Interviewer: What is the target?

Designer: It is uS19, a protein of the small ribosomal subunit.

Interviewer: And the site? These are the sequences we begin with.

Target: MKNVSLEDFRKMITSRERRSLKRGFTENQKKFLKEVIEDPKKVHKTRCRELIIIPQIVGTKVAVHNGKEYVTIDVKPEMIGHRLGEYAHTRKKVEHSAPGFGATKSSKFVPLK

Starting minibinder, 63 residues: DDEEAVIEILRIFVNFSFEVIRDAIRRGISPRKVREIAERLVQAEGEFERMVLRELEERRRNQ

Structure prediction before any mutation:
Amino acid sequence: MKNVSLEDFRKMITSRERRSLKRGFTENQKKFLKEVIEDPKKVHKTRCRELIIIPQIVGTKVAVHNGKEYVTIDVKPEMIGHRLGEYAHTRKKVEHSAPGFGATKSSKFVPLK
Amino acid sequence: DDEEAVIEILRIFVNFSFEVIRDAIRRGISPRKVREIAERLVQAEGEFERMVLRELEERRRNQ
């Protein structure tokens, strides 16, 4: 069992993303990455939500399609190894609107007064 | 083993950077712009390497 591996890298790169990187980028992904690297000041658009973020595009802005619109993402170092789609949220707080589960009470937090 | 996985991933990133540079030269991009691209790629890879080393060092101290 490799407890050190997952605990040390889970924030950065999961096993699935590692396997995907070993397989390599598709030609469309390579073309997109090269365009970003060659012109890093421009906001580049992509629909490739599965693209794994590489260090070479950190510090750039990328617009990722979320099914409805392009969401601009500032690529940061802690995103390396994660997929672009993880950061292209629909603008939402729908999960926040579940008032019965985490927003209203906690048996651990009880106003004793 | 996890360090081996990280080193392999860093190698993948470096190889892609070489592909980018080689492709730019093949396409006739000016030598000055190629140098600029290469410098950014080396800097980005170095920053990633330092981040990984910091993370690994931090985990050793928290044991």
């Amino acid at each position: 069992m490799k407890n050190v591996s997952l605990e040390d890298f889970r924030k950065m790169i999961t096993s699935r993303e590692r396997r995907s990187l070993k397989r390599g980028f598709t030609e469309n992904q390579k073309k997109f990455l090269k365009e970003v690297i060659e012109d890093p000041k421009k906001v580049h658009k992509t629909r490739c939500r599965e693209l794994i973020i590489i260090p070479q595009i950190v510090g750039t802005k990328v617009a990722v399609h979320n099914g409805k619109e392009y969401v601009t993402i500032d690529v940061k170092p802690e995103m390396i190894g994660h997929r672009l789609g993880e950061y292209a949220h629909t603008r939402k707080k729908v999960e926040h609107s579940a008032p019965g589960f985490g927003a209203t009470k906690s048996s651990k937090f009880v106003p004793l007064k | 083993d996890d360090e081996e996985a990280v080193i392999e991933i860093l190698r993948i990133f470096v190889n892609f950077s070489f592909e980018v540079i080689r492709d730019a030269i093949r396409r006739g991009i000016s030598p000055r712009k190629v140098r600029e691209i290469a410098e950014r790629l080396v800097q980005a890879e170095g920053e990633f390497e330092r981040m990984v080393l910091r993370e690994l060092e931090e985990r050793r101290r928290n044991q």

Designer: The site spans several helices and loops. Target residues such as L21, L33, I54, P55 and I80 form a hydrophobic surface, bordered by the charged K22, K30, K34 and E38, and the binder lays two helices across it. All the structures and effects here come from computation, not from experiment.

Interviewer: Take the starting design as the baseline, to be replaced whenever a candidate beats it. Does the D1->E + K33->Y + R40->V variant enhance binding to the target?

Designer: No, it is predicted to reduce binding greatly. In the baseline, binder R40 hydrogen-bonds to the backbone of target I37 and rests against target P40. Binder K33 only grazes target E38, and binder D1 makes no lasting contact. The candidate has no reliable modelled position. Valine's inability to make that hydrogen bond is a plausible cause, though it isn't isolated.

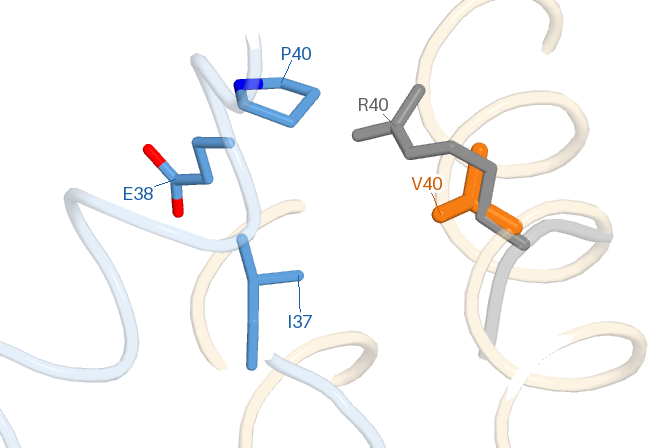
R40->V near target I37, E38 and P40, overlaid on the earlier pose, with the old side chain gray, the new one orange and target residues blue. Throughout, dashed lines are the polar contacts of just the one model drawn; a bond that most other predictions lack is treated as absent in the text.

Interviewer: How does D2->S + F16->Q + K33->R change affinity for the target?

Designer: It is predicted to lower it sharply. Binder F16 normally lies against target L33, I54, K30 and K34, while binder D2 hydrogen-bonds to target S5. No convincing complex emerges afterwards. Polar glutamine probably suits that largely greasy patch poorly, although the other mutations may contribute.

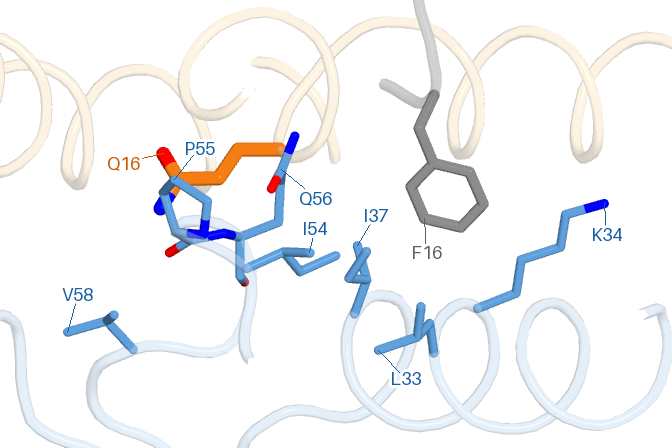
F16->Q overlaid on the earlier pose, near target L33, K34, I37 and I54.

Interviewer: Were the binder to carry F16->L + D23->Y + I29->E, how would it fare against the baseline?

Designer: Likely far worse, with no dependable predicted fit. Leucine keeps position 16 hydrophobic but lacks the broad ring. Binder D23 and I29 both lie near target E38, so one unfavorable negative charge leaves as another arrives. Any of these changes could be responsible.

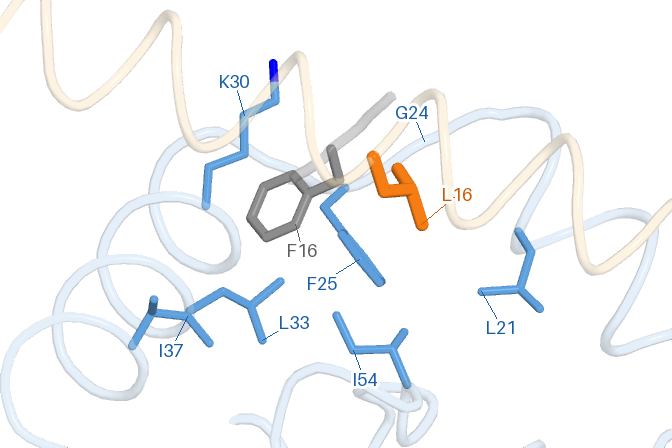
F16->L with target L21, F25, K30, L33, I37 and I54.

Interviewer: Does R27->L render the binder less effective?

Designer: Yes, it is expected to be much less effective. Binder R27 forms a salt bridge with target E38, which leucine cannot do, and the binder's placement becomes uncertain. Since this is the only mutation, the charge pair probably matters.

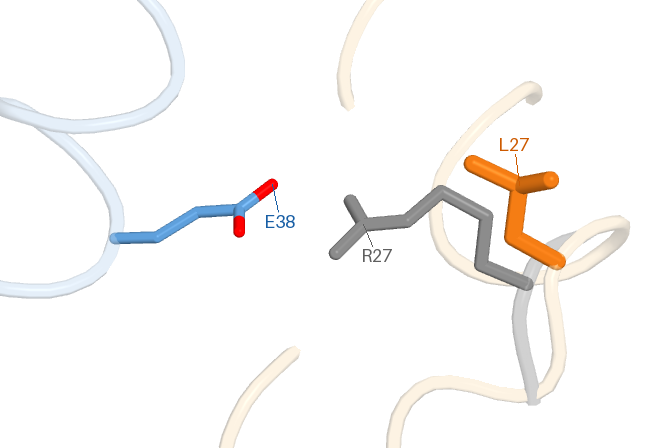
R27->L beside target E38, overlaid on the earlier pose.

Interviewer: Should I prioritize I12->Q + E19->G + R27->K when choosing which binders to make?

Designer: No, deprioritize it; predicted binding falls steeply. Binder I12 sits against target L21 and K22, and binder E19 forms salt bridges with target K30 and K34. Lysine keeps the charge at 27, but glutamine is polar, and glycine removes an acid and may loosen the helix. Without a trustworthy structure, these remain inferences.

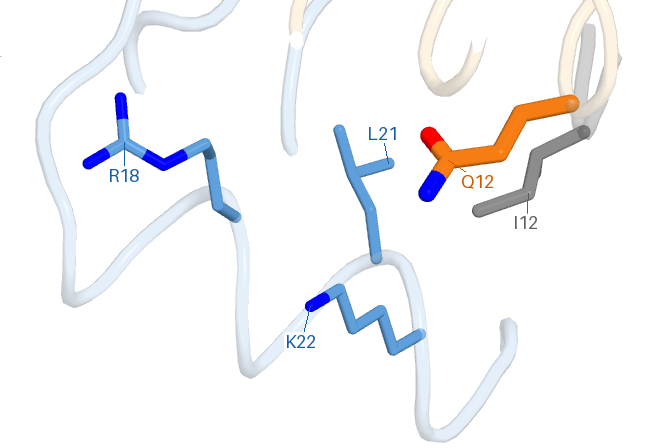
I12->Q overlaid on the earlier pose, with target R18, L21 and K22.

Interviewer: Does E3->Q + F13->R + K33->Y enhance binding?

Designer: No, modelled binding is far weaker. Binder F13 nestles among target L21, I54, P55 and I80, its backbone hydrogen-bonding to target Q56, whereas binder E3 and K33 hardly engage. The candidate finds no clear position, perhaps because it would have to bury arginine's charge among nonpolar groups.

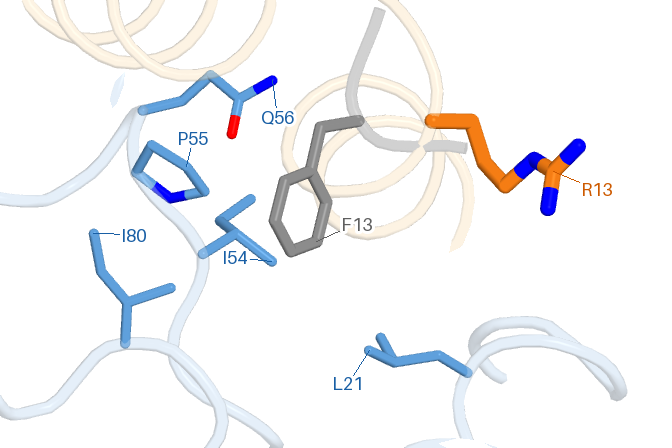
F13->R overlaid on the earlier pose, among target L21, I54, P55, Q56 and I80.

Interviewer: How does E3->Q + F13->D + R27->V change affinity?

Designer: It probably lowers it a great deal, and the predicted complex is unreliable. Aspartate brings the opposite charge to the same hydrophobic pocket, which suggests neither sign is welcome. However, valine also removes the bridge to target E38, and losing that arginine was costly by itself.

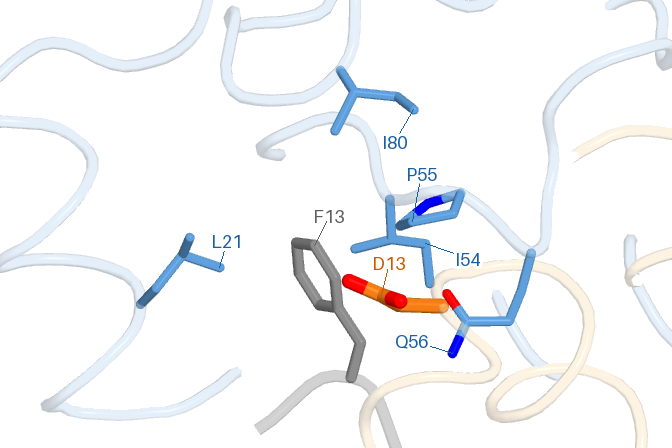
F13->D overlaid on the earlier pose, among target L21, I54, P55, Q56 and I80.

Interviewer: With I37->F + A44->S + E45->S, how would the binder compare with the baseline?

Designer: Likely much worse, with no well-defined docking predicted. Binder I37 leans on target E38, binder A44 skims target P55 and Q56, and binder E45 hydrogen-bonds to that Q56. Serine at 45 may be too short to reach, or phenylalanine too bulky; the effects can't be separated.

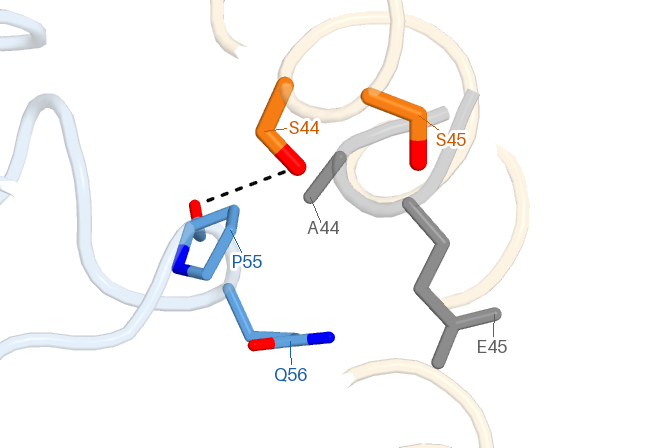
A44->S + E45->S beside target P55 and Q56.

Interviewer: Does N62->Q make the binder less effective?

Designer: No, it is predicted to be about equally effective. Position 62 lies near the binder's C-terminus, where neither amide keeps contact with the target, so there is probably little to gain or lose. The baseline keeps asparagine.

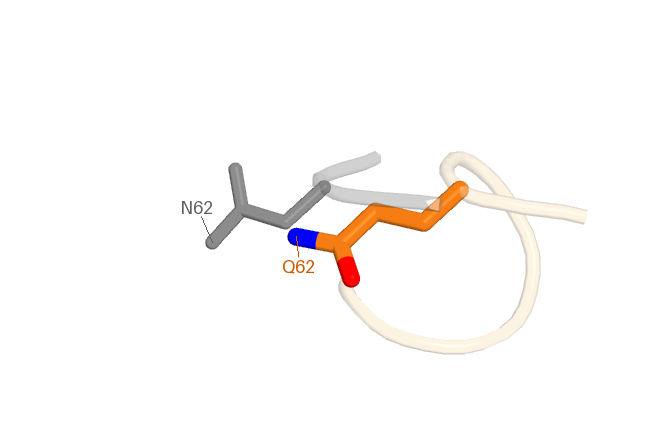
N62->Q with the old binder overlaid on the new pose, and no target residue near enough to draw.

Interviewer: Should I prioritize E19->I?

Designer: No, computed binding falls a long way. Isoleucine cannot replace glutamate's salt bridges to target K30 and K34, and no credible arrangement remains. This single mutation suggests that a hydrophobic side chain is no substitute for negative charge beside those lysines.

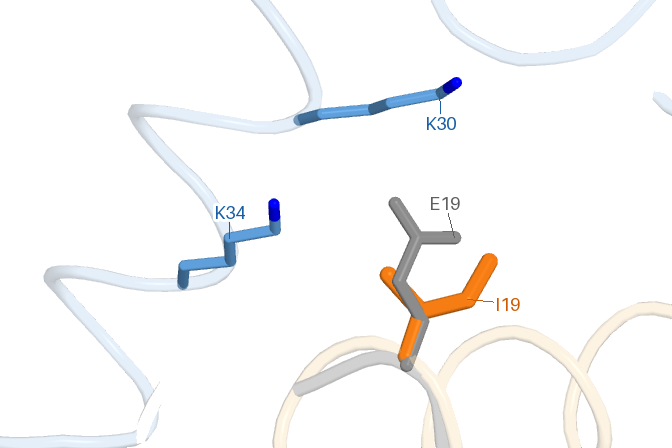
E19->I beside target K30 and K34.

Interviewer: Does the A5->W + S17->H + R40->M variant enhance binding?

Designer: No, it is expected to reduce it severely. Binder A5 brushes target R18, and binder S17 hydrogen-bonds to target Q56, so larger rings might crowd either spot. Methionine also lacks arginine's hydrogen-bond donors for the backbone of target I37. The new structure is too uncertain to tell which matters.

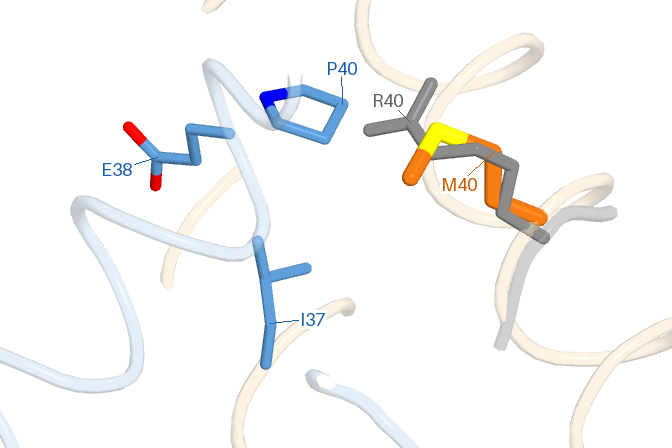
R40->M overlaid on the earlier pose, near target I37, E38 and P40.

Interviewer: What does D2->E + E19->N + F48->Y do to affinity?

Designer: It is predicted to lower it drastically, leaving the complex unresolved. Asparagine removes the charge at 19 again. Binder F48 lies against target P55 and I80, where a hydroxyl may be unwelcome, and the longer acid at 2 may disturb the hydrogen bond to target S5.

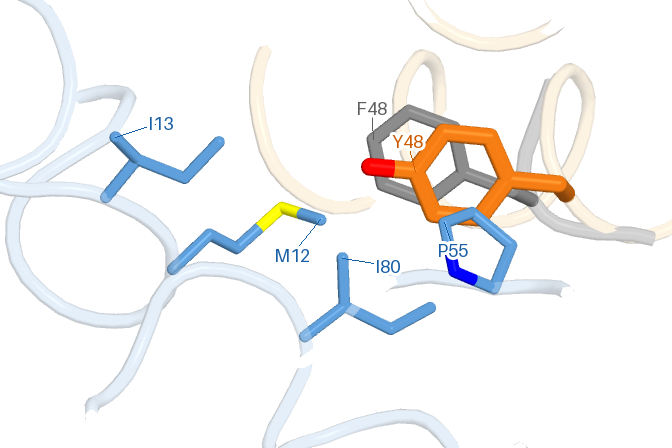
F48->Y overlaid on the earlier pose, with target M12, I13, P55 and I80.

Interviewer: Were the binder to carry A24->L + V52->A + E55->N, how would it fare?

Designer: Likely better than the baseline in predicted binding, so all three mutations carry forward. Binder L24 presses against target E38, which alanine scarcely reached, and binder D23 no longer sits close to that like charge. Binder A52 gives up valine's contact with target F9, while binder N55 lightly touches target M12, where glutamate had no steady partner. Better packing around target E38 could explain the gain, but no single mutation can claim it.

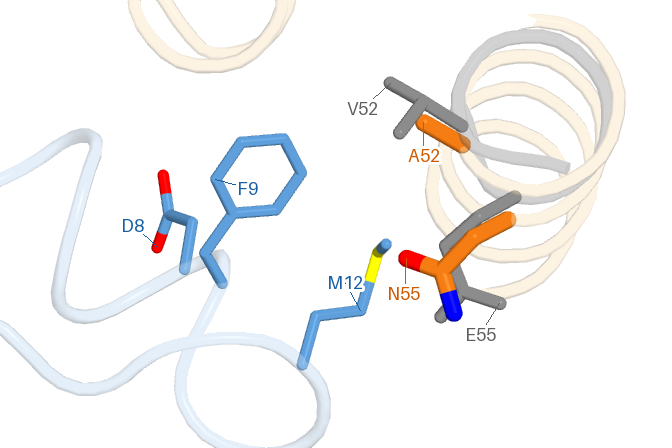
E55->N + V52->A near target D8, F9 and M12.

Interviewer: Does R59->I render this new baseline less effective?

Designer: No, it is modelled as more effective, and becomes the baseline. Arginine formed a salt bridge with target D8; isoleucine instead settles against target L6, F9 and R10. The binder shifts, bringing its D2 onto target I13 and its A5 onto target R18. Binder F48 loses touch with target M12, and binder D23 again approaches target E38. The added nonpolar contact apparently outweighs those costs.

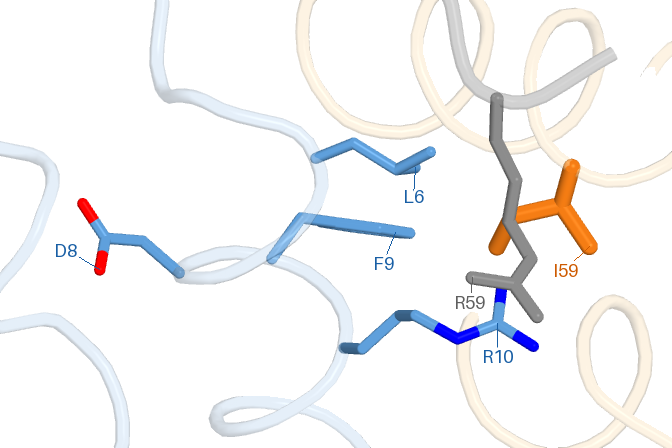
R59->I with target L6, D8, F9 and R10.

Interviewer: Should N55->H be a priority?

Designer: No, predicted binding falls, so asparagine stays. Both side chains rest against target L6 and F9, but with histidine, binder E47, L56 and E58 lose contact with target M1, F9 and L6, respectively. The bulkier ring may keep this stretch of helix from seating closely.

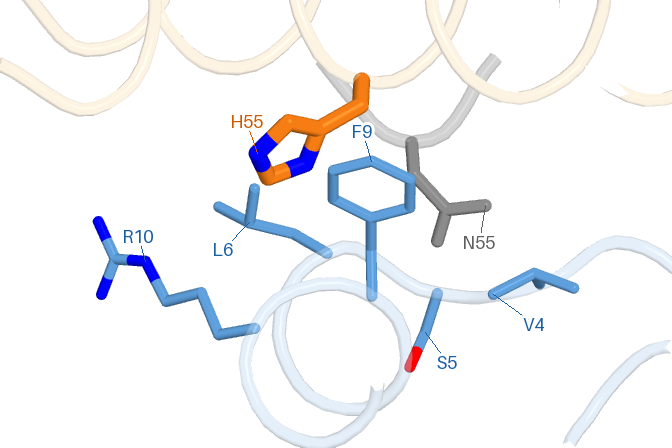
N55->H with target V4, S5, L6, F9 and R10.

Interviewer: Does I37->K enhance binding?

Designer: No, it is predicted to reduce it greatly. Lysine keeps the contact with target E38 and adds hydrogen bonds to the backbone of target I37 and E38. Meanwhile, binder R40 loses its own bond to target I37. Lysine may be displacing a better-placed neighbor, so a new hydrogen bond need not be a net gain.

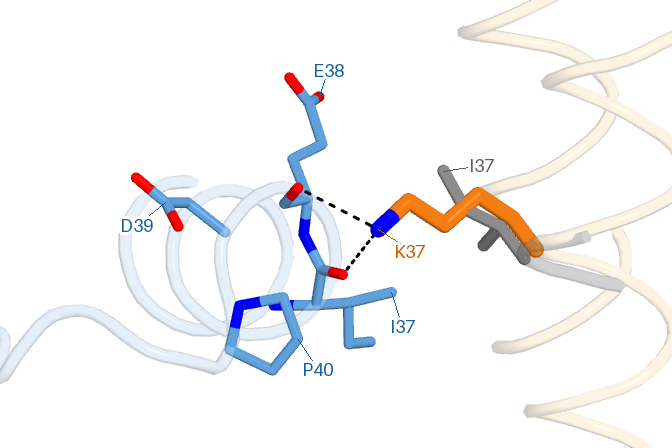
Binder I37->K near target I37, E38, D39 and P40.

Interviewer: How does E19->T + R54->W + E58->L change affinity?

Designer: Expected affinity drops heavily, and the binder cannot be placed with confidence. In the baseline, binder R54 hydrogen-bonds to target N3, and binder E58 lies against target L6. Changing either could hurt, but threonine also removes the charge facing target K30 and K34, as every replacement of binder E19 has.

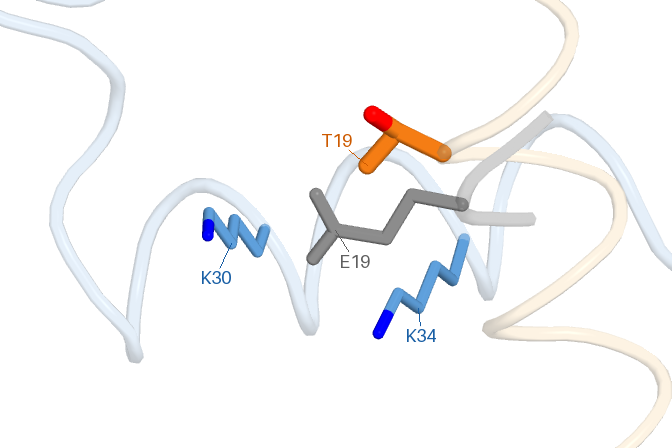
E19->T overlaid on the earlier pose, beside target K30 and K34.

Interviewer: How would a binder carrying L41->T fare against the baseline?

Designer: Likely far worse, with no settled binding mode predicted. Binder L41, on the second helix, fits against target I37 and Q56. Threonine is shorter, more polar and less favorable in a helix, so it probably fills that space poorly.

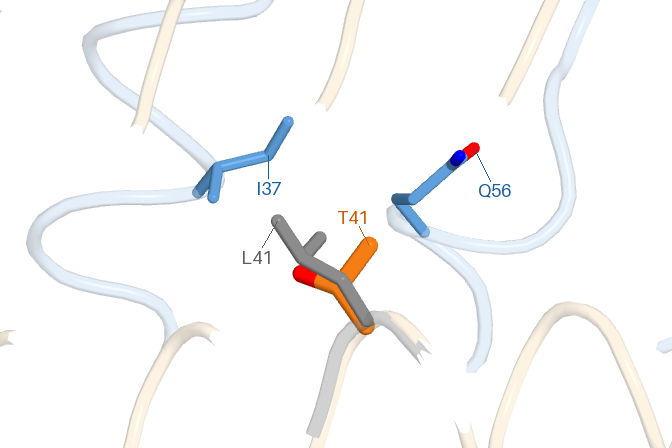
L41->T beside target I37 and Q56.

Interviewer: Which design is best overall?

Designer: The one carrying A24->L + V52->A + E55->N + R59->I. It is predicted to bind far better than the start, with a confidently modelled interface.

Final sequence: DDEEAVIEILRIFVNFSFEVIRDLIRRGISPRKVREIAERLVQAEGEFERMALRNLEEIRRNQ

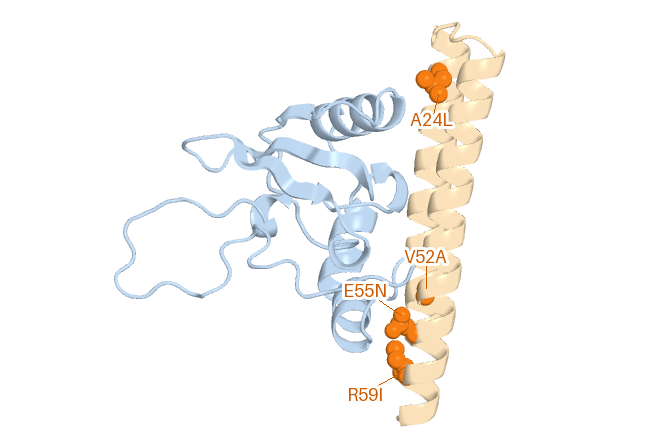
The whole final complex, with the target pale blue, the binder pale orange and side chains that differ from the start as orange spheres.

Interviewer: So what does this target want from a binder?

Designer: On the binder's first helix, the predictions favor a hydrophobic center of I12, F13 and F16, facing target L21, L33, I54 and their neighbors, though that evidence comes from combined mutations. Single mutations support the flanking charges: binder E19 opposite target K30 and K34, and binder R27 opposite target E38.

On the second helix, they favor hydrophobic I37 and L41, with R40 free to reach the target backbone. Further along, they prefer compact N55 over histidine and nonpolar I59 over arginine, both against target L6 and F9. Binder L24 and A52 are supported only as a set with N55.

They disfavor charge at 13, smaller or polar residues at 16, removing the charges at 19 or 27, lysine at 37 and threonine at 41. Each salt bridge needs judging by its surroundings: the predictions favor keeping those at 19 and 27, and trading the one at 59 for hydrophobic packing.